The target is a YHS domain-containing protein from a Chloroflexota bacterium, possibly a single domain of it: MEHQHQHDQAAHASNEHIDPVCGMTVVEGREAARAEHNGDTYYFCGKGCQVAFNKNPEKFLKEGPSMQM

Our starting binder is a nanobody: QVQLVETGGGLVQPGGSLRLSCAASGFTVSNHEHGWARQVPGKGLEWVSYINDEDETYYQSSVKGRFTISRDNAKSTVYLQMNSLKPEDTAVYYCARLTFEDDDDGGLIPRYYWGQGTQVTVSS

Structure prediction before any mutation:
Amino acid sequence: MEHQHQHDQAAHASNEHIDPVCGMTVVEGREAARAEHNGDTYYFCGKGCQVAFNKNPEKFLKEGPSMQM
Amino acid sequence: QVQLVETGGGLVQPGGSLRLSCAASGFTVSNHEHGWARQVPGKGLEWVSYINDEDETYYQSSVKGRFTISRDNAKSTVYLQMNSLKPEDTAVYYCARLTFEDDDDGGLIPRYYWGQGTQVTVSS
């Protein structure tokens, strides 16, 4: 039993992430691609989103995903 | 010239099913990324499901296990099978194709081509 205890004091991040380019929900481990930027990991639903992100990560992080019609 | 036309919407009771179709013309659906998004009246557009160019599929948490996106390349058609429908699924559903365009700074930005939408209403 000396189990490591797990406290419910605060919510912690789920394993769901938002693709910073298209805005689609991606479950960690089921992503099409990953990228690292400034020590953070980003998850993508497609390789095109990864390529776009890597060309200008700060643009997508500042502006967020857009679904303009 | 790219065109996307959604069909298959309608009125169903809770627990029912619908299959949405998105017919594409002016291109094949292979080698492109496609999705279904929905818009609830008075709210913004949200992704429901997505299929990438390698046939990997993605779903919003609230529809996972109930909806299935698929593609038939021979028919140039993308589908959304919607099972166990709930009143909260009531929305206009839009089909999309995603491409990427060059940005002014030499980067890439996503470009979405949208259909006209099809109304789905889930009500007793």

Let's look at the site, numbering each chain sequentially rather than by an antibody scheme. The binder's CDR2 lies against the target's Met24, Val26, Cys45 and Lys47. CDR3 covers a helical surface running from the target's Gly48 to Phe60, and framework residues, including Leu45, Trp47 and Trp114, gather around the target's Met67 and Met69. Every structure and every effect on binding here is computed, not measured.

We begin with L98T, in CDR3, and it scores far above the start. Leu98 only grazes the target's Cys49, and Thr98 has no lasting contact, so the contacts don't explain the gain. Perhaps threonine supports the loop's shape better. This becomes the best design so far.

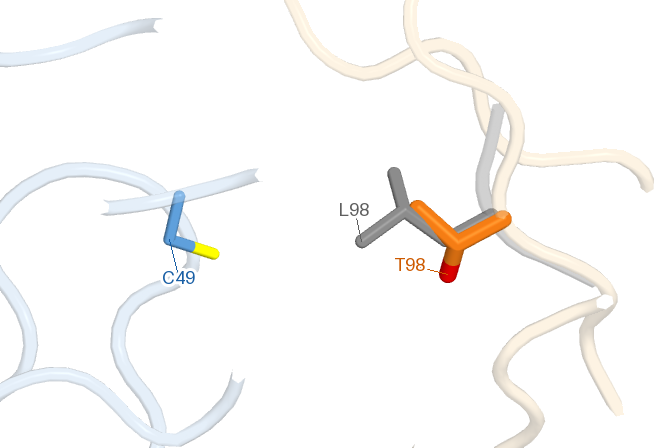
L98T beside the target's Cys49, with the old side chain gray, the new one orange and the target blue. These views use one predicted model apiece and draw its polar contacts as dashes; the text counts only contacts that most of the models share.

With G107I, also in CDR3, the prediction is essentially unchanged. Glycine skims the target's Lys55, while isoleucine rests on its Asn56 and Lys59. The binder's Ile109 gains packing too, but its Asp103 loses a salt bridge to the target's Lys59. These changes may cancel, and we keep glycine.

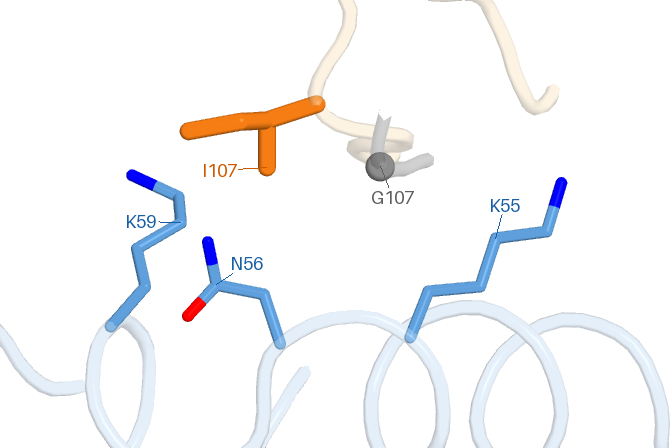
G107I with the target's Lys55, Asn56 and Lys59.

Pairing E33D in CDR1 with T98I is predicted to be tolerated, without a gain. Position 33 stays at the fringe, near the target's Gly46, and Ile98 makes no steady contact. Isoleucine and threonine both branch at the beta carbon, unlike leucine, so shape may matter more than polarity at 98. Neither swap is kept.

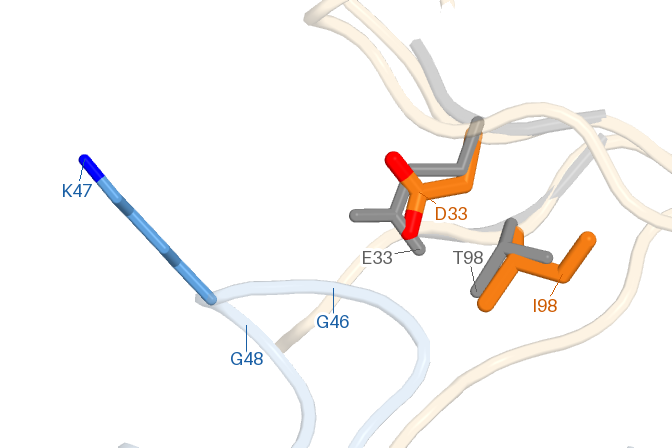
E33D and T98I with the target's Gly46, Lys47 and Gly48.

What about E54K, a charge reversal in CDR2? It scores about level with the best design so far, which stands. The salt bridge to the target's Lys47 disappears and nothing replaces it, suggesting that this pairing contributes little.

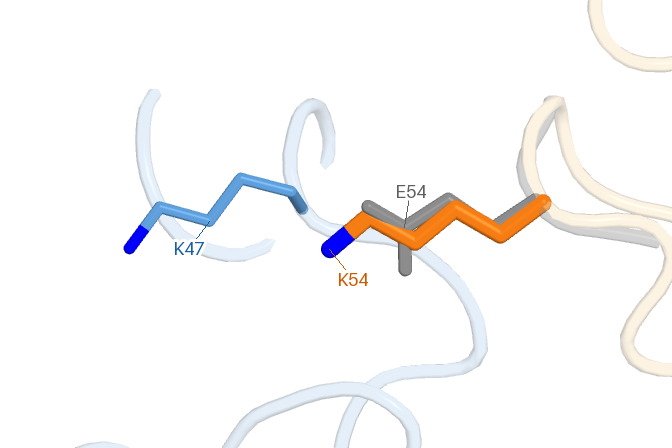
E54K beside the target's Lys47.

The next design combines I109V and Y112T in CDR3, and it comes out far behind in the prediction. Position 109 is marginal either way, but Tyr112 lies against the target's Met67, and the small threonine only brushes neighbouring Ser66. The binder's Asp103 also loses its salt bridge. Lost packing on methionine is a plausible cause, though the swaps aren't separated.

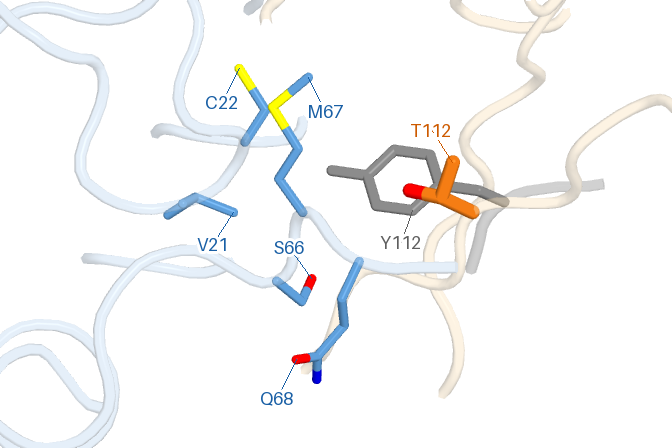
Y112T with the target's Ser66, Met67 and nearby residues.

With T98L and G106D, the modelled interaction gets much weaker. Asp106 adds a backbone hydrogen bond to the target's Asn56 and leans on its Lys59, which loses the bridge to the binder's Asp103. Restoring Leu98 undoes our earlier gain and could account for the drop, so we can't judge Asp106 alone.

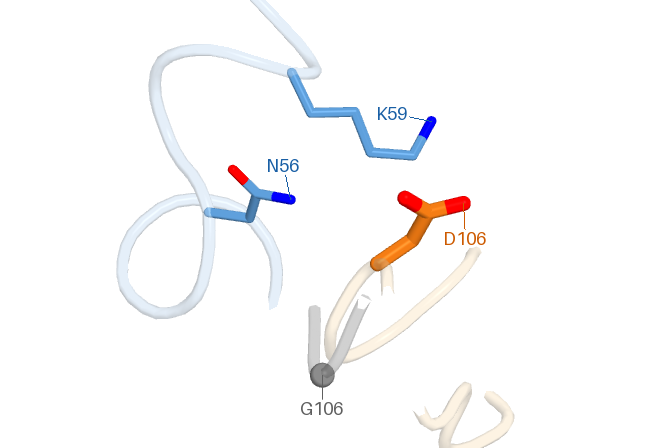
G106D near the target's Asn56 and Lys59, with the old binder laid onto the new pose.

Now take F100N with L108V, which scores far below the best design so far. Phe100 covers the target's Gly48, Cys49 and Ala52, and Leu108 covers its Val51, Ala52 and Lys55. The variant can't be placed reliably, so we have no new contacts to read. A helix face with such small residues probably needs bulky, nonpolar partners.

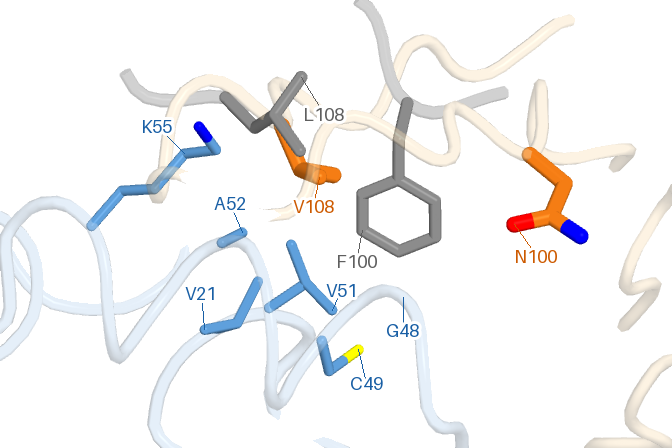
F100N and L108V, overlaid on the earlier pose, with target residues including Gly48, Val51 and Ala52.

N52M, in CDR2, is predicted to be very damaging. Asn52 hydrogen-bonds to the backbone of the target's Cys45, and with methionine no trustworthy arrangement emerges. The longer side chain lacks the amide, which may be what anchors this loop.

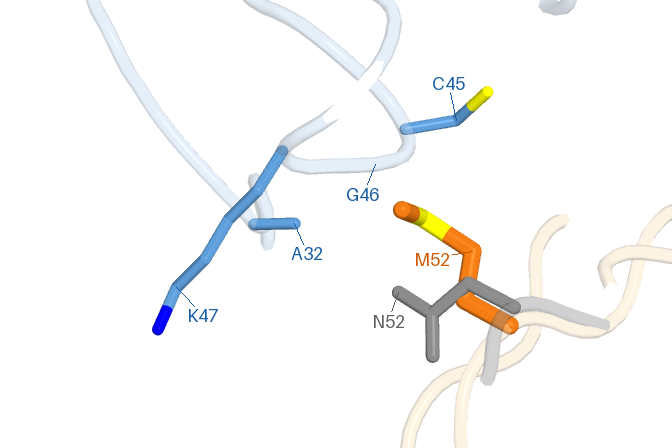
N52M, overlaid on the earlier pose, with the target's Ala32, Cys45, Gly46 and Lys47.

F100H together with L108D falls far behind in the prediction. Again the model can't settle on how the proteins meet. Both swaps put polar groups where the binder had covered a largely nonpolar patch around the target's Ala52, and burying a charge there would likely be costly.

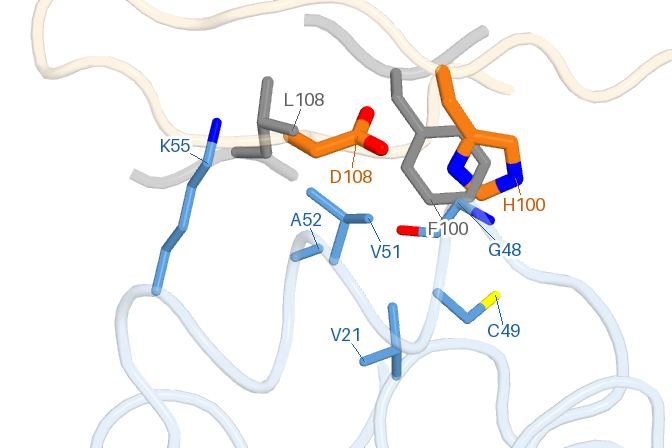
F100H and L108D with target residues including Cys49, Ala52 and Lys55.

Next come E54D and G107D, and the modelled interaction gets stronger. Asp54 gives up the salt bridge to the target's Lys47 in this model. Asp107, where glycine offered almost nothing, hydrogen-bonds to the target's Asn56 and sits against both that residue and Lys59. Those contacts are a likely explanation, although neither swap is tested alone. We carry both forward.

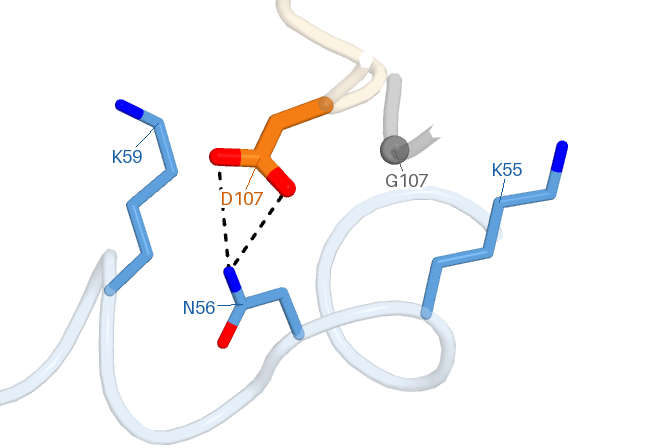
G107D with the target's Lys55, Asn56 and Lys59.

A design with E56F in CDR2 and L108M scores far below that one. Glu56 had only a glancing contact with the target's Ala32, while Leu108 sat on the helix. The variant's placement is uncertain, so we can't tell whether the new ring, the more flexible methionine or both are responsible.

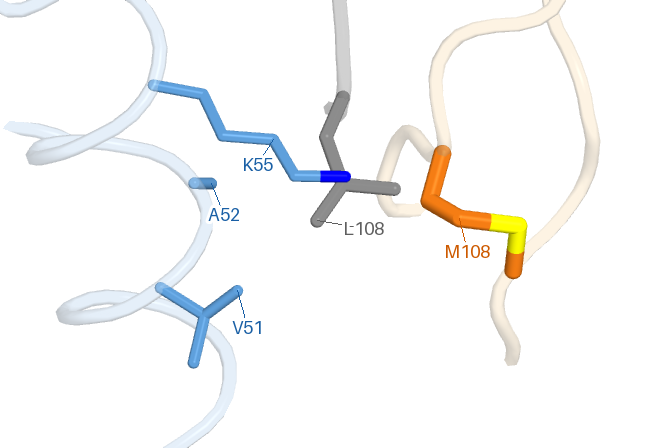
L108M, overlaid on the earlier pose, with the target's Val51, Ala52 and Lys55.

E33D on its own leaves the prediction about where it was. Glutamate just reaches the target's Gly46 and Lys47, and aspartate just reaches Gly46, so little seems to be at stake. The best design so far stays.

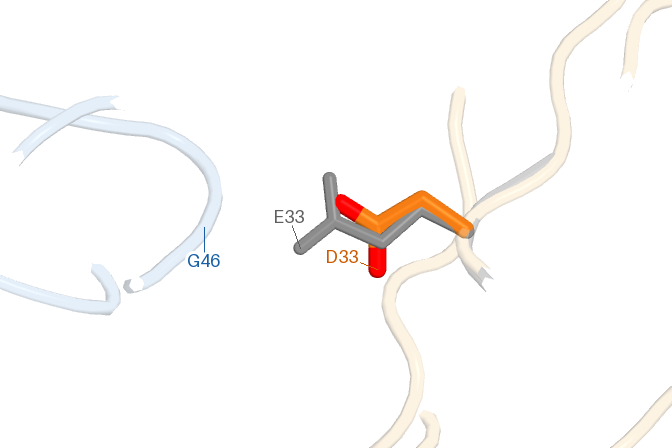
E33D near the target's Gly46, with the old binder laid onto the new pose.

Combining E33D with Y58F, in CDR2, is predicted to be advantageous. Phe58 keeps the ring against the target's Met24, Val26 and Cys45, while giving up tyrosine's hydrogen bonds to the backbone of its Arg30 and Ala32. Elsewhere in the binder, Asp33 has no steady contact, Glu56 settles on the target's Ala32, and Leu108 leaves the target's Lys55. Since E33D alone was neutral, Y58F probably drives the gain, perhaps because the hydroxyl's bonds don't repay the cost of shedding water. Both swaps are kept.

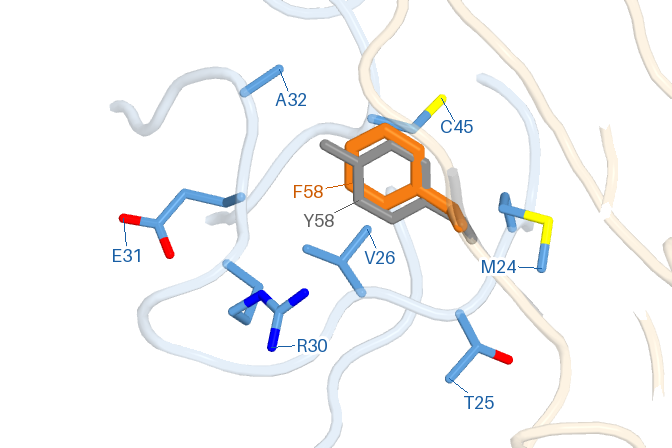
Y58F with target residues including Met24, Val26, Arg30, Ala32 and Cys45.

With F100L and L108Y, the design comes out far behind in the prediction. Tyr108 still meets the target's Val51 and Ala52, but Leu100 holds only its Gly48, losing Cys49 and Ala52. That points toward the missing phenyl ring, though tyrosine's bulk may contribute.

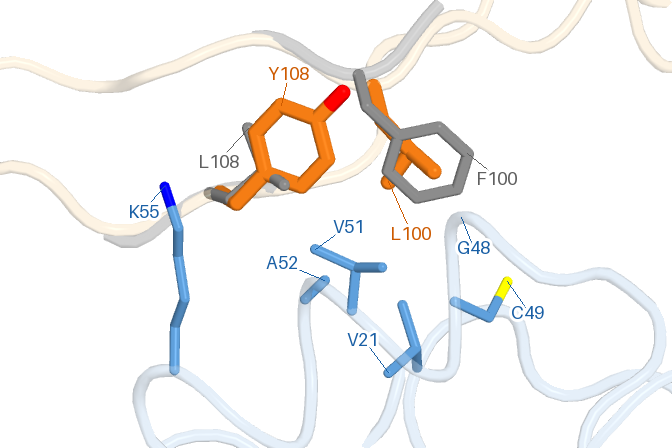
F100L and L108Y with target residues including Gly48, Cys49, Val51 and Ala52.

N52L makes the modelled interaction much weaker. Leucine lies against the target's Cys45 and Gly46, but its side chain can't form asparagine's hydrogen bond, and the binder's Glu56 slips off the target's Ala32. Together with the methionine result, this suggests that the target's backbone here wants a polar partner.

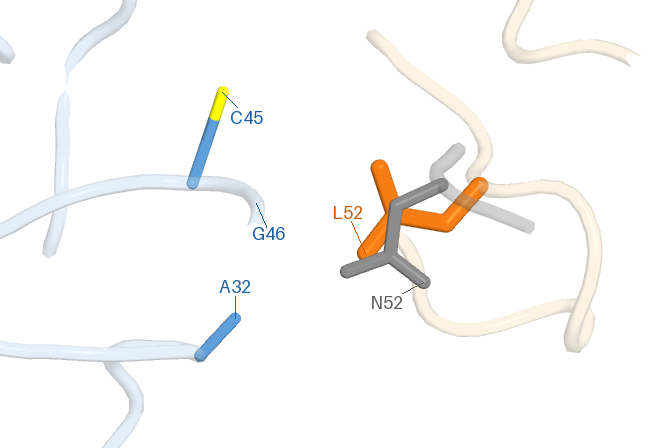
N52L with the target's Ala32, Cys45 and Gly46.

Y59N, in CDR2, scores on a par with the best design so far. Either residue hardly touches the target's Met24 and Thr25, which may be why the ring is dispensable. The binder's Leu108 regains the target's Lys55 without evident benefit, and we keep tyrosine.

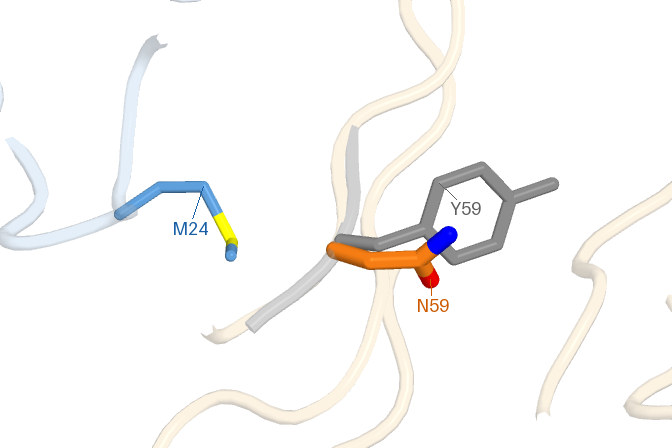
Y59N beside the target's Met24.

The swap Y112K is predicted to be severely damaging. Lysine hydrogen-bonds to the backbone of the target's Ser66 but abandons its Met67. The binder's Pro110 gains the target's Phe60, while the binder's Asp103 loses its salt bridge. That bridge also vanished with G107I at no net cost, so the lost aromatic packing is the likelier cause.

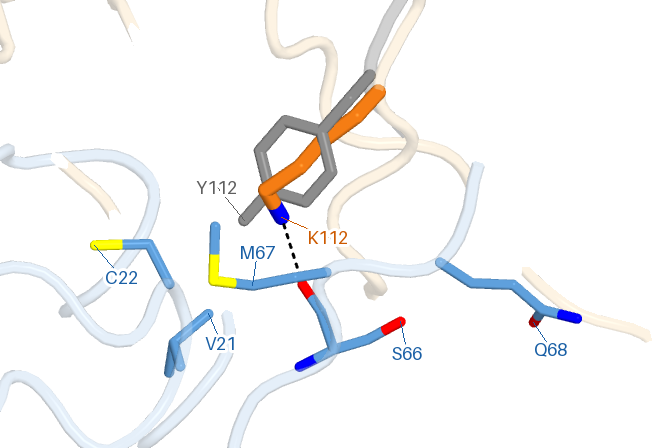
Y112K with the target's Ser66, Met67 and nearby residues.

The best design overall carries E33D, E54D, Y58F, L98T and G107D: QVQLVETGGGLVQPGGSLRLSCAASGFTVSNHDHGWARQVPGKGLEWVSYINDDDETFYQSSVKGRFTISRDNAKSTVYLQMNSLKPEDTAVYYCARTTFEDDDDGDLIPRYYWGQGTQVTVSS

It scores far above the start, and its interface is predicted with confidence. In this model Asp54 does bridge to the target's Lys47, so that contact seems to come and go.

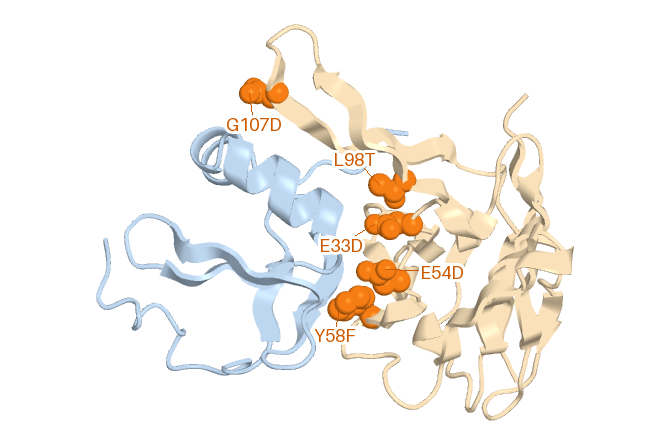
The whole final complex, target pale blue and binder pale orange, with side chains that differ from the start as orange spheres.

So what does this target want? The predictions favor nonpolar cover on three patches: the binder's Phe58 on the target's Met24, Val26 and Cys45; the binder's Phe100 and Leu108 on the helix around the target's Ala52; and the binder's Tyr112, alongside the unvaried framework tryptophans, on the target's Met67. They favor short polar side chains where a hydrogen bond is available, with Asn52 facing the target's Cys45 backbone and, probably, Asp107 facing its Asn56. At binder position 98, they prefer a beta-branched residue to leucine.

Binder positions 33, 54 and 59 appear forgiving of the swaps tried. What the predictions discourage is making 52 hydrophobic, removing the ring at 112, or replacing Phe100 and Leu108 together, even with other nonpolar or aromatic residues.